The target is a bacterial putative zinc ribbon domain-containing protein.

Target sequence: MNEEMKFCQSCGMPMQTAGDFGTEADGGASADYCVYCYKNGAFTEAYTMEEMIRHCAEFHEEFRDENGKSYTREEAVRLMREYFPTLKRWSK

Starting binder sequence: SIIEEIRELFAKNPKDAEKSLRIAQKIIKKRKGLSSKEINEIIFVFYNYLKEAYKDDPPRGQRKLLGLIIWVKLQ

This is the structural model for those sequences.
Amino acid sequence: MNEEMKFCQSCGMPMQTAGDFGTEADGGASADYCVYCYKNGAFTEAYTMEEMIRHCAEFHEEFRDENGKSYTREEAVRLMREYFPTLKRWSK
Amino acid sequence: SIIEEIRELFAKNPKDAEKSLRIAQKIIKKRKGLSSKEINEIIFVFYNYLKEAYKDDPPRGQRKLLGLIIWVKLQ
């Protein structure tokens, strides 16, 4: 049986080892959020989805298609606007 | 399987990450009907590869992985 991979529902990054998972107020591991996004029962940054997207879009040159073409900032924002609403923190 | 094909590609190219990632993306783009399980397994293979390939610059590997996750999920 394949191990199911967990993805941080705030930033989208995978969580695999115990140190990857954030913490609840009682110290227990978060099922949904990574250590960088969620500590002591609260998000480490009070971002709106758009603020998170703009932060991540600073690295748009690292986002590349299959031909090696990097996305512009605006393209990266557009793609993240499609992806992030699928994550629990940003979904309605 | 597509997962094993990508694993073998990465095993043969431990240091040339950019070229290997583009080849893997082309393999994925030609495949139709990838399940959510297959997509997640592909992301796991990318994750493990990038952790090693960018072990001396983990933030860069993390940024590349985010871009690949978005790319894979929107194909």

All structures and binding outcomes here are computed predictions, and none comes from an experiment.

Which way does predicted affinity move with the binder mutation Lys73→Tyr? Nowhere; it stays about level. In helix 4, either side chain rests against target Tyr83, so the ring seems to add little. The starting design remains the template, the best design so far, on which each mutant is built.

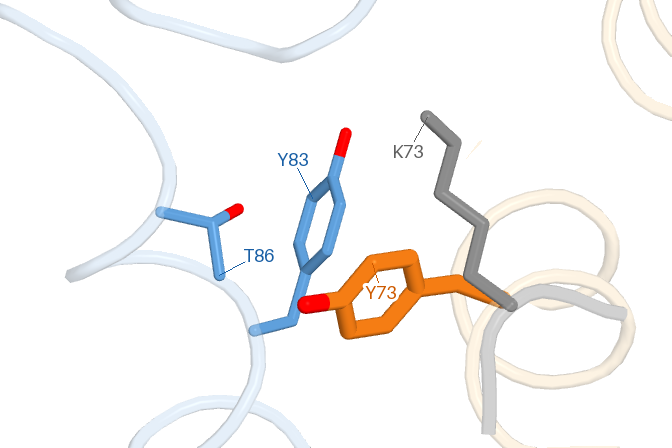
Lys73→Tyr near target Tyr83 and Thr86, with the old side chain gray, the new one orange and target residues blue. In every panel, a dashed line is a polar contact in that particular model; the text counts only contacts that most of the models share.

What happens to binding when the binder carries Gln25→His? It is predicted to deteriorate sharply. Histidine in helix 2 touches target Phe63, Arg64 and Asp65 but lacks glutamine's hydrogen bond to the Arg64 backbone, which may be an important anchor.

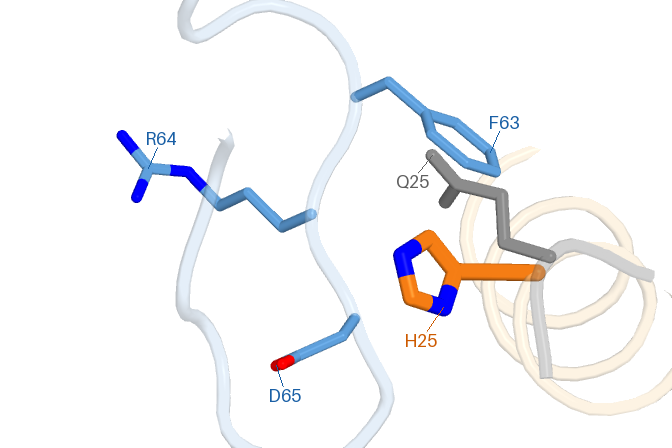
Gln25→His near target Phe63, Arg64 and Asp65, with the old binder overlaid on the new pose.

Judge the mutant with Lys64→Tyr, Leu65→Asp and Ile70→Thr: does predicted binding drop? Yes, steeply. These helix 4 mutations respectively lose a salt bridge to target Glu62 and contacts with target Met13 and Met80. Polar groups probably suit those greasy methionines poorly, though the three effects cannot be separated.

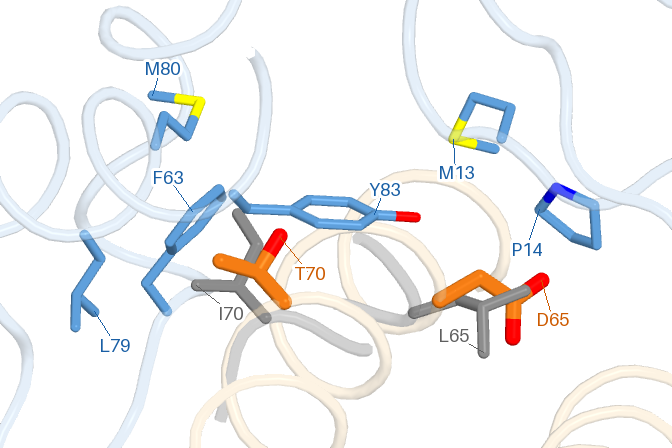
Ile70→Thr and Leu65→Asp with target Met13, Pro14, Leu79, Met80 and Tyr83.

Where does computed affinity go with Arg60→Lys, Leu65→Tyr and Trp71→Lys? Far downward. In the template, Arg60 pairs with target Glu62, Leu65 meets target Met13 and Pro14, and Trp71 touches target Glu66. The mutant cannot be placed reliably, so its contacts offer no explanation.

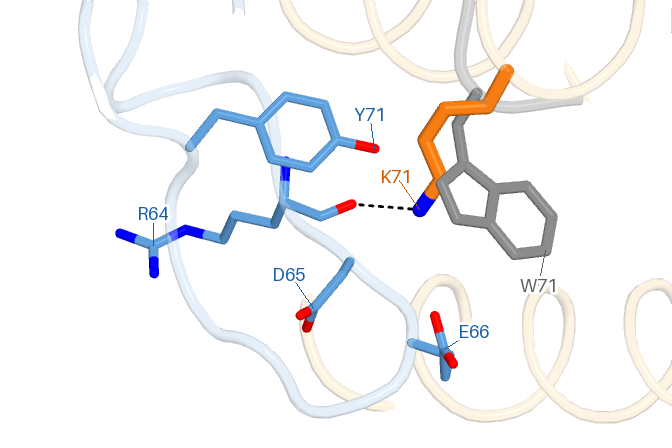
Trp71→Lys with target Arg64, Asp65, Glu66 and Tyr71.

How does binding respond to Gln25→Tyr, Lys29→Met and Tyr47→Asn? It is expected to weaken greatly. The asparagine, in helix 3, gains a hydrogen bond to target Gln16. That apparently cannot compensate for helix 2 losing its salt bridge to target Glu66 and its bonds to the backbone of target Arg64 and Asp65.

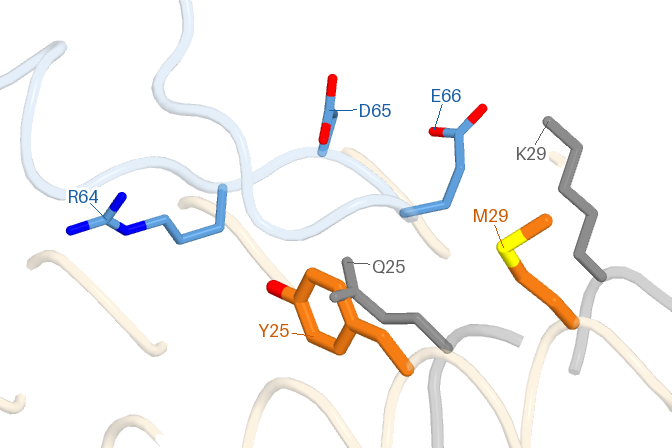
Gln25→Tyr and Lys29→Met with target Arg64, Asp65 and Glu66.

Consider Lys26→Glu, Asn40→Ser and Tyr47→Glu: does modelled binding fall? Yes, a long way, and no dependable pose emerges. The template's Lys26 touches target Glu66, its Asn40 target Phe7, and its Tyr47 target Pro14 and Gln16. New acids could be unwelcome beside a glutamate and a proline, but that is conjecture.

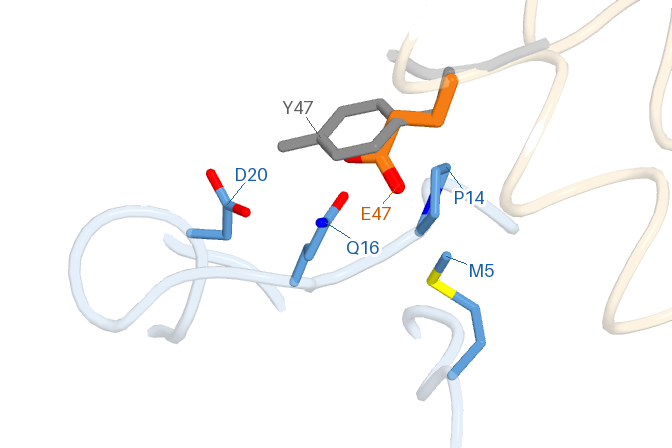
Tyr47→Glu with target Met5, Pro14, Gln16 and Asp20.

Which direction does predicted affinity take with Gln25→Phe and Phe44→Leu? Downward. Leucine preserves the helix 3 contacts with target Met5 and Gln16, whereas the new phenylalanine cannot hydrogen-bond to the backbone of target Arg64. That missing bond is again a plausible cause.

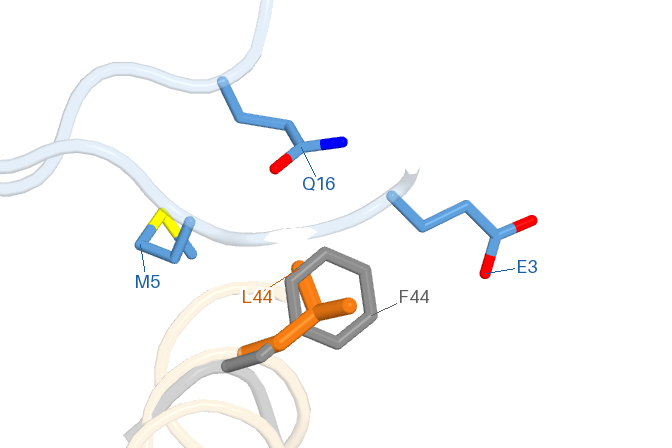
Phe44→Leu with target Glu3, Met5 and Gln16.

What becomes of binding with Lys73→Gly? It is predicted to suffer badly. Glycine cannot reach target Tyr83 as lysine does, and binder Ile69 loses that ring too. Since tyrosine is tolerated here, side-chain bulk probably matters more than charge; glycine may also loosen the helix.

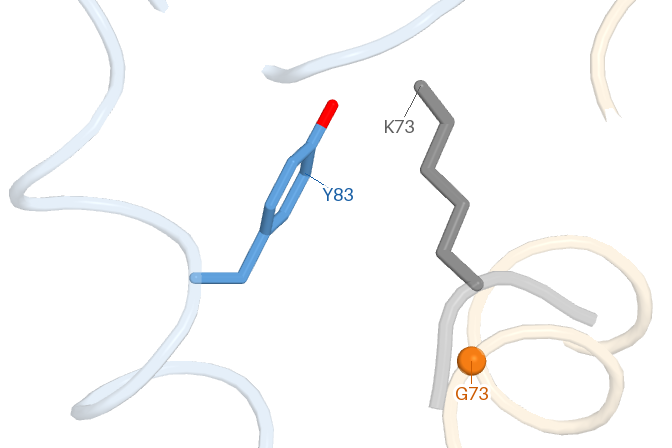
Lys73→Gly with target Tyr83.

Take Arg22→Ile, Phe44→Tyr and Tyr47→Phe: does computed binding drop? No, it holds roughly steady. Isoleucine, in helix 2, gives up a hydrogen bond to the backbone of target Asp65, while the new tyrosine bonds to the backbone of target Lys6 and Met15. Binder Phe47 still meets target Pro14 and Gln16. Gains and losses may cancel.

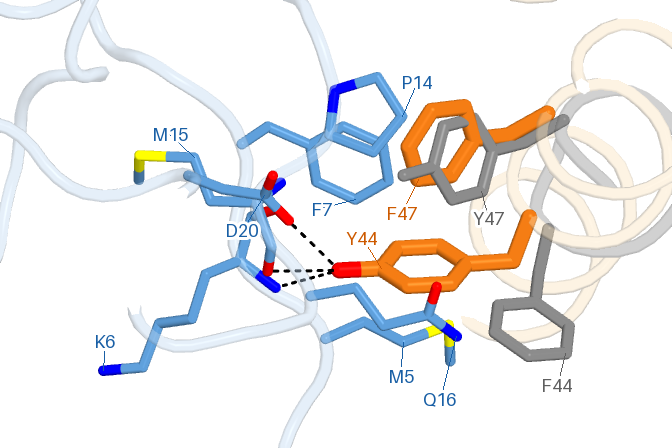
Phe44→Tyr and Tyr47→Phe with target Lys6, Pro14, Met15 and Gln16.

Which way does predicted affinity shift with Glu41→Tyr? Hardly at all. Neither side chain at this helix 3 position makes lasting contact with the target, which may explain the indifference. The starting design is still the template.

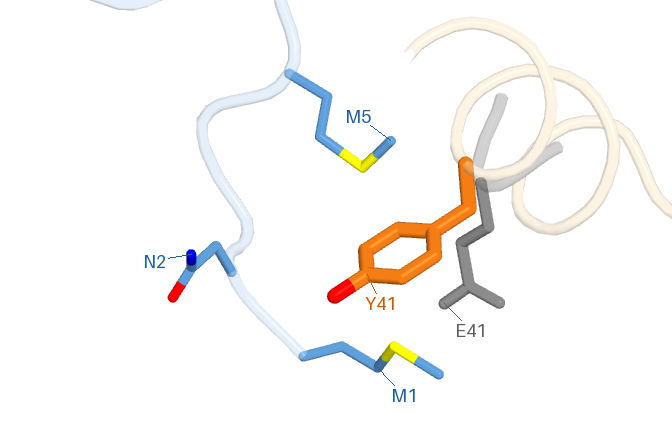
Glu41→Tyr with target Met1, Asn2 and Met5.

What happens to binding with Tyr47→Phe and Ile70→Leu? It is predicted to improve, and this mutant becomes the template. Leucine keeps isoleucine's contacts with target Leu79, Met80 and Tyr83 and also reaches Phe63, perhaps filling this hydrophobic patch better. The new phenylalanine retains target Pro14 but leaves Gln16. Either mutation could be responsible.

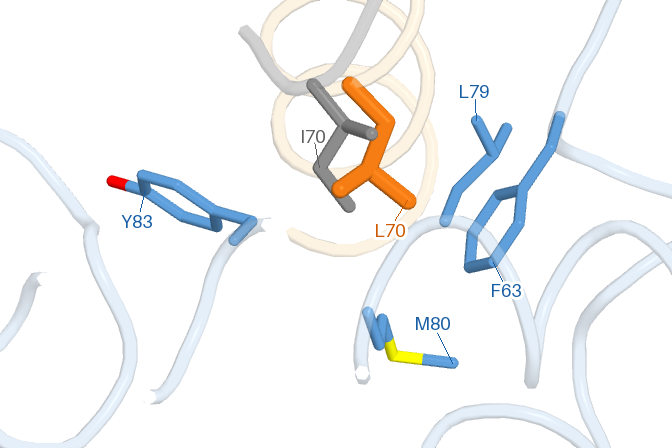
Ile70→Leu with target Phe63, Leu79, Met80 and Tyr83.

Judge Phe44→Ile: does modelled binding decline? No, it stays about the same, and the template is kept. Isoleucine loses target Met15 and Gln16 but still lies against Met5, Phe7 and Pro14, suggesting that this nonpolar surface does not require a ring.

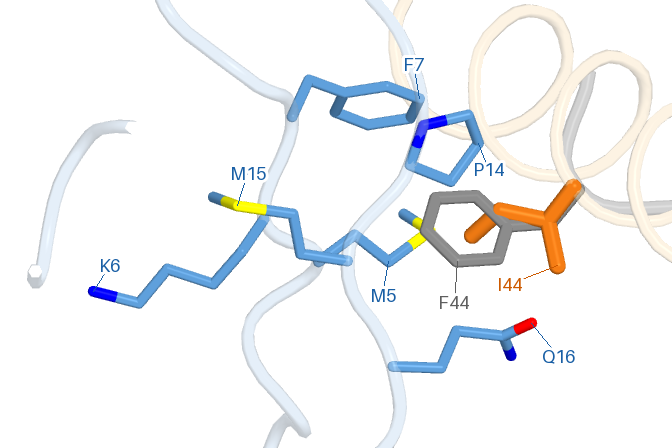
Phe44→Ile with target Met5, Phe7, Pro14, Met15 and Gln16.

Where does predicted affinity move with Trp71→Asp? Upward, so the mutation joins the template. Tryptophan touches target Asp65 and hydrogen-bonds to Glu66; aspartate instead meets target Tyr71 and hydrogen-bonds to it. That pairing may outweigh having a negative charge near target Glu66.

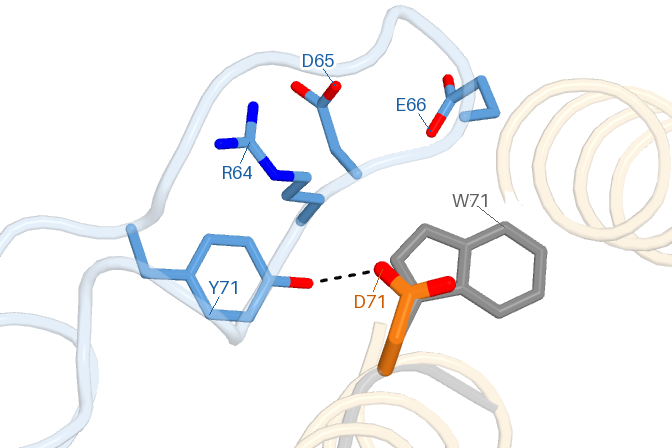
Trp71→Asp with target Arg64, Asp65, Glu66 and Tyr71.

How does binding fare with Phe44→Gln and Leu66→Lys? It is expected to worsen greatly. Glutamine keeps only target Met5 from phenylalanine's broad footprint. Lysine, in helix 4, trades target Cys56 for Met13 and brings a charge beside Phe63. Both side chains are probably too polar for their surroundings, though neither is tested alone.

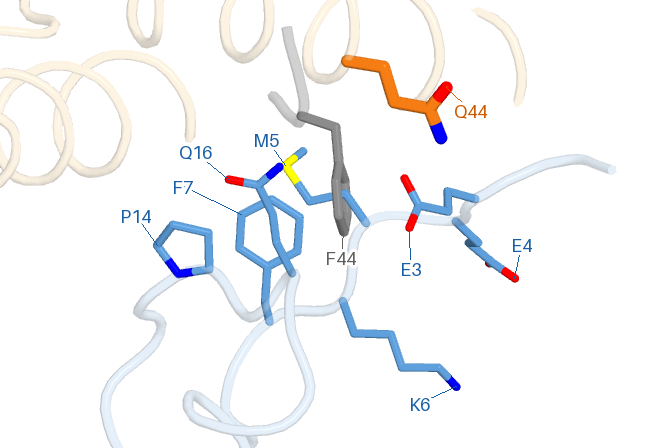
Phe44→Gln with target Met5, Phe7, Pro14 and Gln16.

Consider Phe47→Leu, Arg63→Asp and Lys73→Tyr: does computed binding fall? Yes, severely, and the mutant's placement is too uncertain to show why. The template's Phe47 touches target Pro14 and Asp20, and its Arg63, in helix 4, lies on target Phe59. Lys73→Tyr alone is neutral in the starting design, so suspicion falls on the other two.

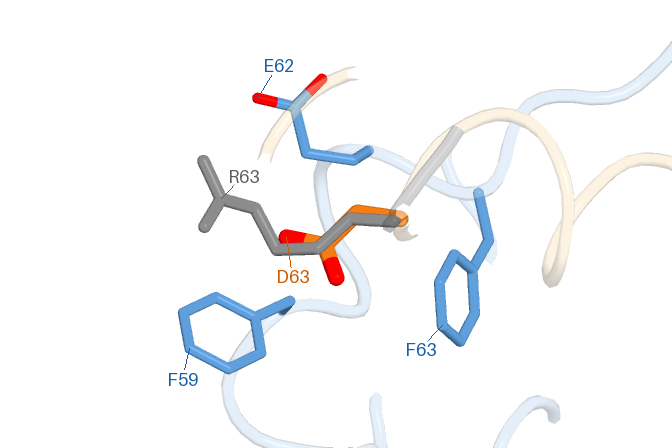
Arg63→Asp with target Phe59, Glu62 and Phe63, the mutant overlaid on the template's pose.

Which direction does predicted affinity take with Arg22→Asp, Leu65→Val and Leu74→His? Steeply downward. Aspartate only grazes the largely acidic target loop where arginine rests on Arg64 and Glu66, and may be too short or wrongly charged. Valine keeps target Met13 and Pro14 but generally suits helices less well. Histidine, ending helix 4, keeps target Leu79 and adds a hydrogen bond to Glu82. No single culprit is established.

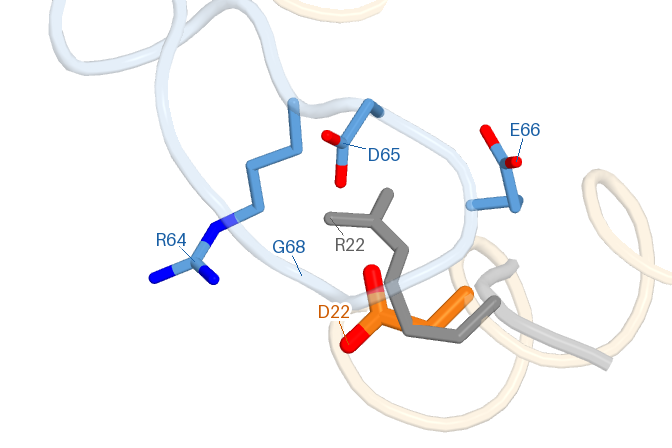
Arg22→Asp with target Arg64, Asp65, Glu66 and Gly68.

What happens to binding with Phe44→Ile, Gly61→Met and Gln62→Arg? It is predicted to strengthen, and all three enter the template. Isoleucine again covers target Met5, Phe7 and Pro14. In helix 4, methionine brushes target Met13 and Tyr36 where glycine makes no lasting contact, and arginine stays against Tyr36 without glutamine's hydrogen bond. Binder Pro58 now meets that ring too. Phe44→Ile alone is neutral in an earlier template, hinting that the other two contribute, though the contacts give no clear reason.

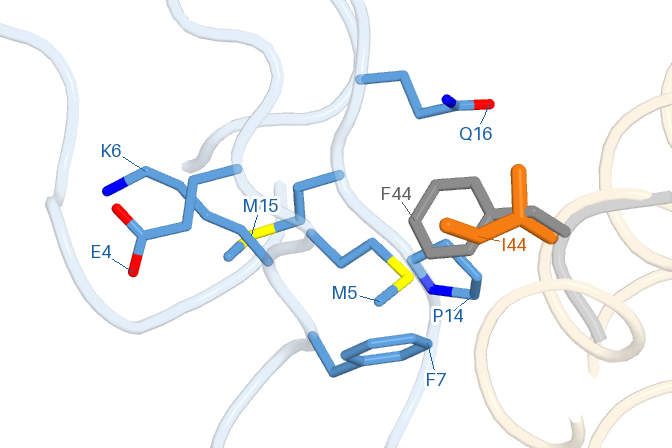
Phe44→Ile with target Met5, Lys6, Phe7 and Pro14.

Judge Gln25→His with Asn40→Gln: does modelled binding drop? Yes, sharply. Position 40, in helix 3, keeps target Met5 and Phe7. Histidine again forfeits the bond to the backbone of target Arg64, and binder Arg22 slips off that loop, so the helix 2 mutation is the likelier cause.

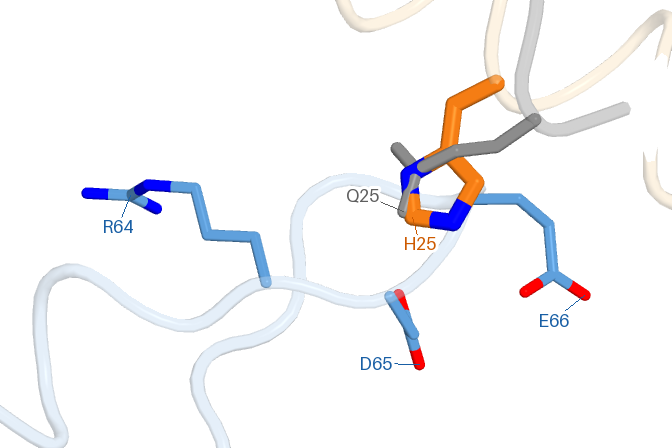
Gln25→His with target Arg64, Asp65 and Glu66.

The best design overall carries Phe44→Ile, Tyr47→Phe, Gly61→Met, Gln62→Arg, Ile70→Leu and Trp71→Asp. It is predicted to bind far better than the start, through a confidently modelled interface.

Final binder sequence: SIIEEIRELFAKNPKDAEKSLRIAQKIIKKRKGLSSKEINEIIIVFFNYLKEAYKDDPPRMRRKLLGLILDVKLQ

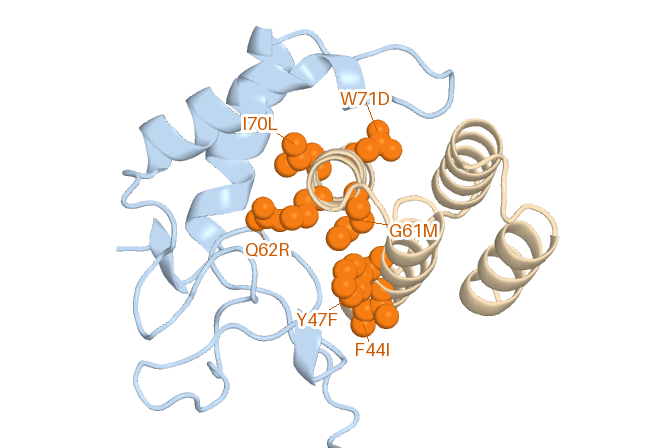
The final complex, with the target pale blue, the binder pale orange and side chains that differ from the start as orange spheres.

The predictions favor a binder that covers two largely nonpolar surfaces. In helix 4, Leu66, Ile69, Leu70 and Leu74 meet the patch around target Phe63, Leu79, Met80 and Tyr83, helped by a sizeable side chain, lysine or tyrosine, at 73. Isoleucine or phenylalanine at 44, an aromatic ring at 47 and leucine at 65 cover target Met5, Phe7, Met13 and Pro14.

Around these, the predictions favor binder Gln25 for its bond to the backbone of target Arg64, binder Asp71 against target Tyr71, and basic side chains at 22, 26, 29, 60 and 63 facing target Glu66 and Glu62. Binder Met61 and Arg62 may help near target Tyr36. The predictions argue against rings at 25 and glycine at 73. Less certainly, because the mutations come in groups, they also disfavor strongly polar side chains at 44, 47, 65, 66 and 70, and acids at 22, 26 and 63.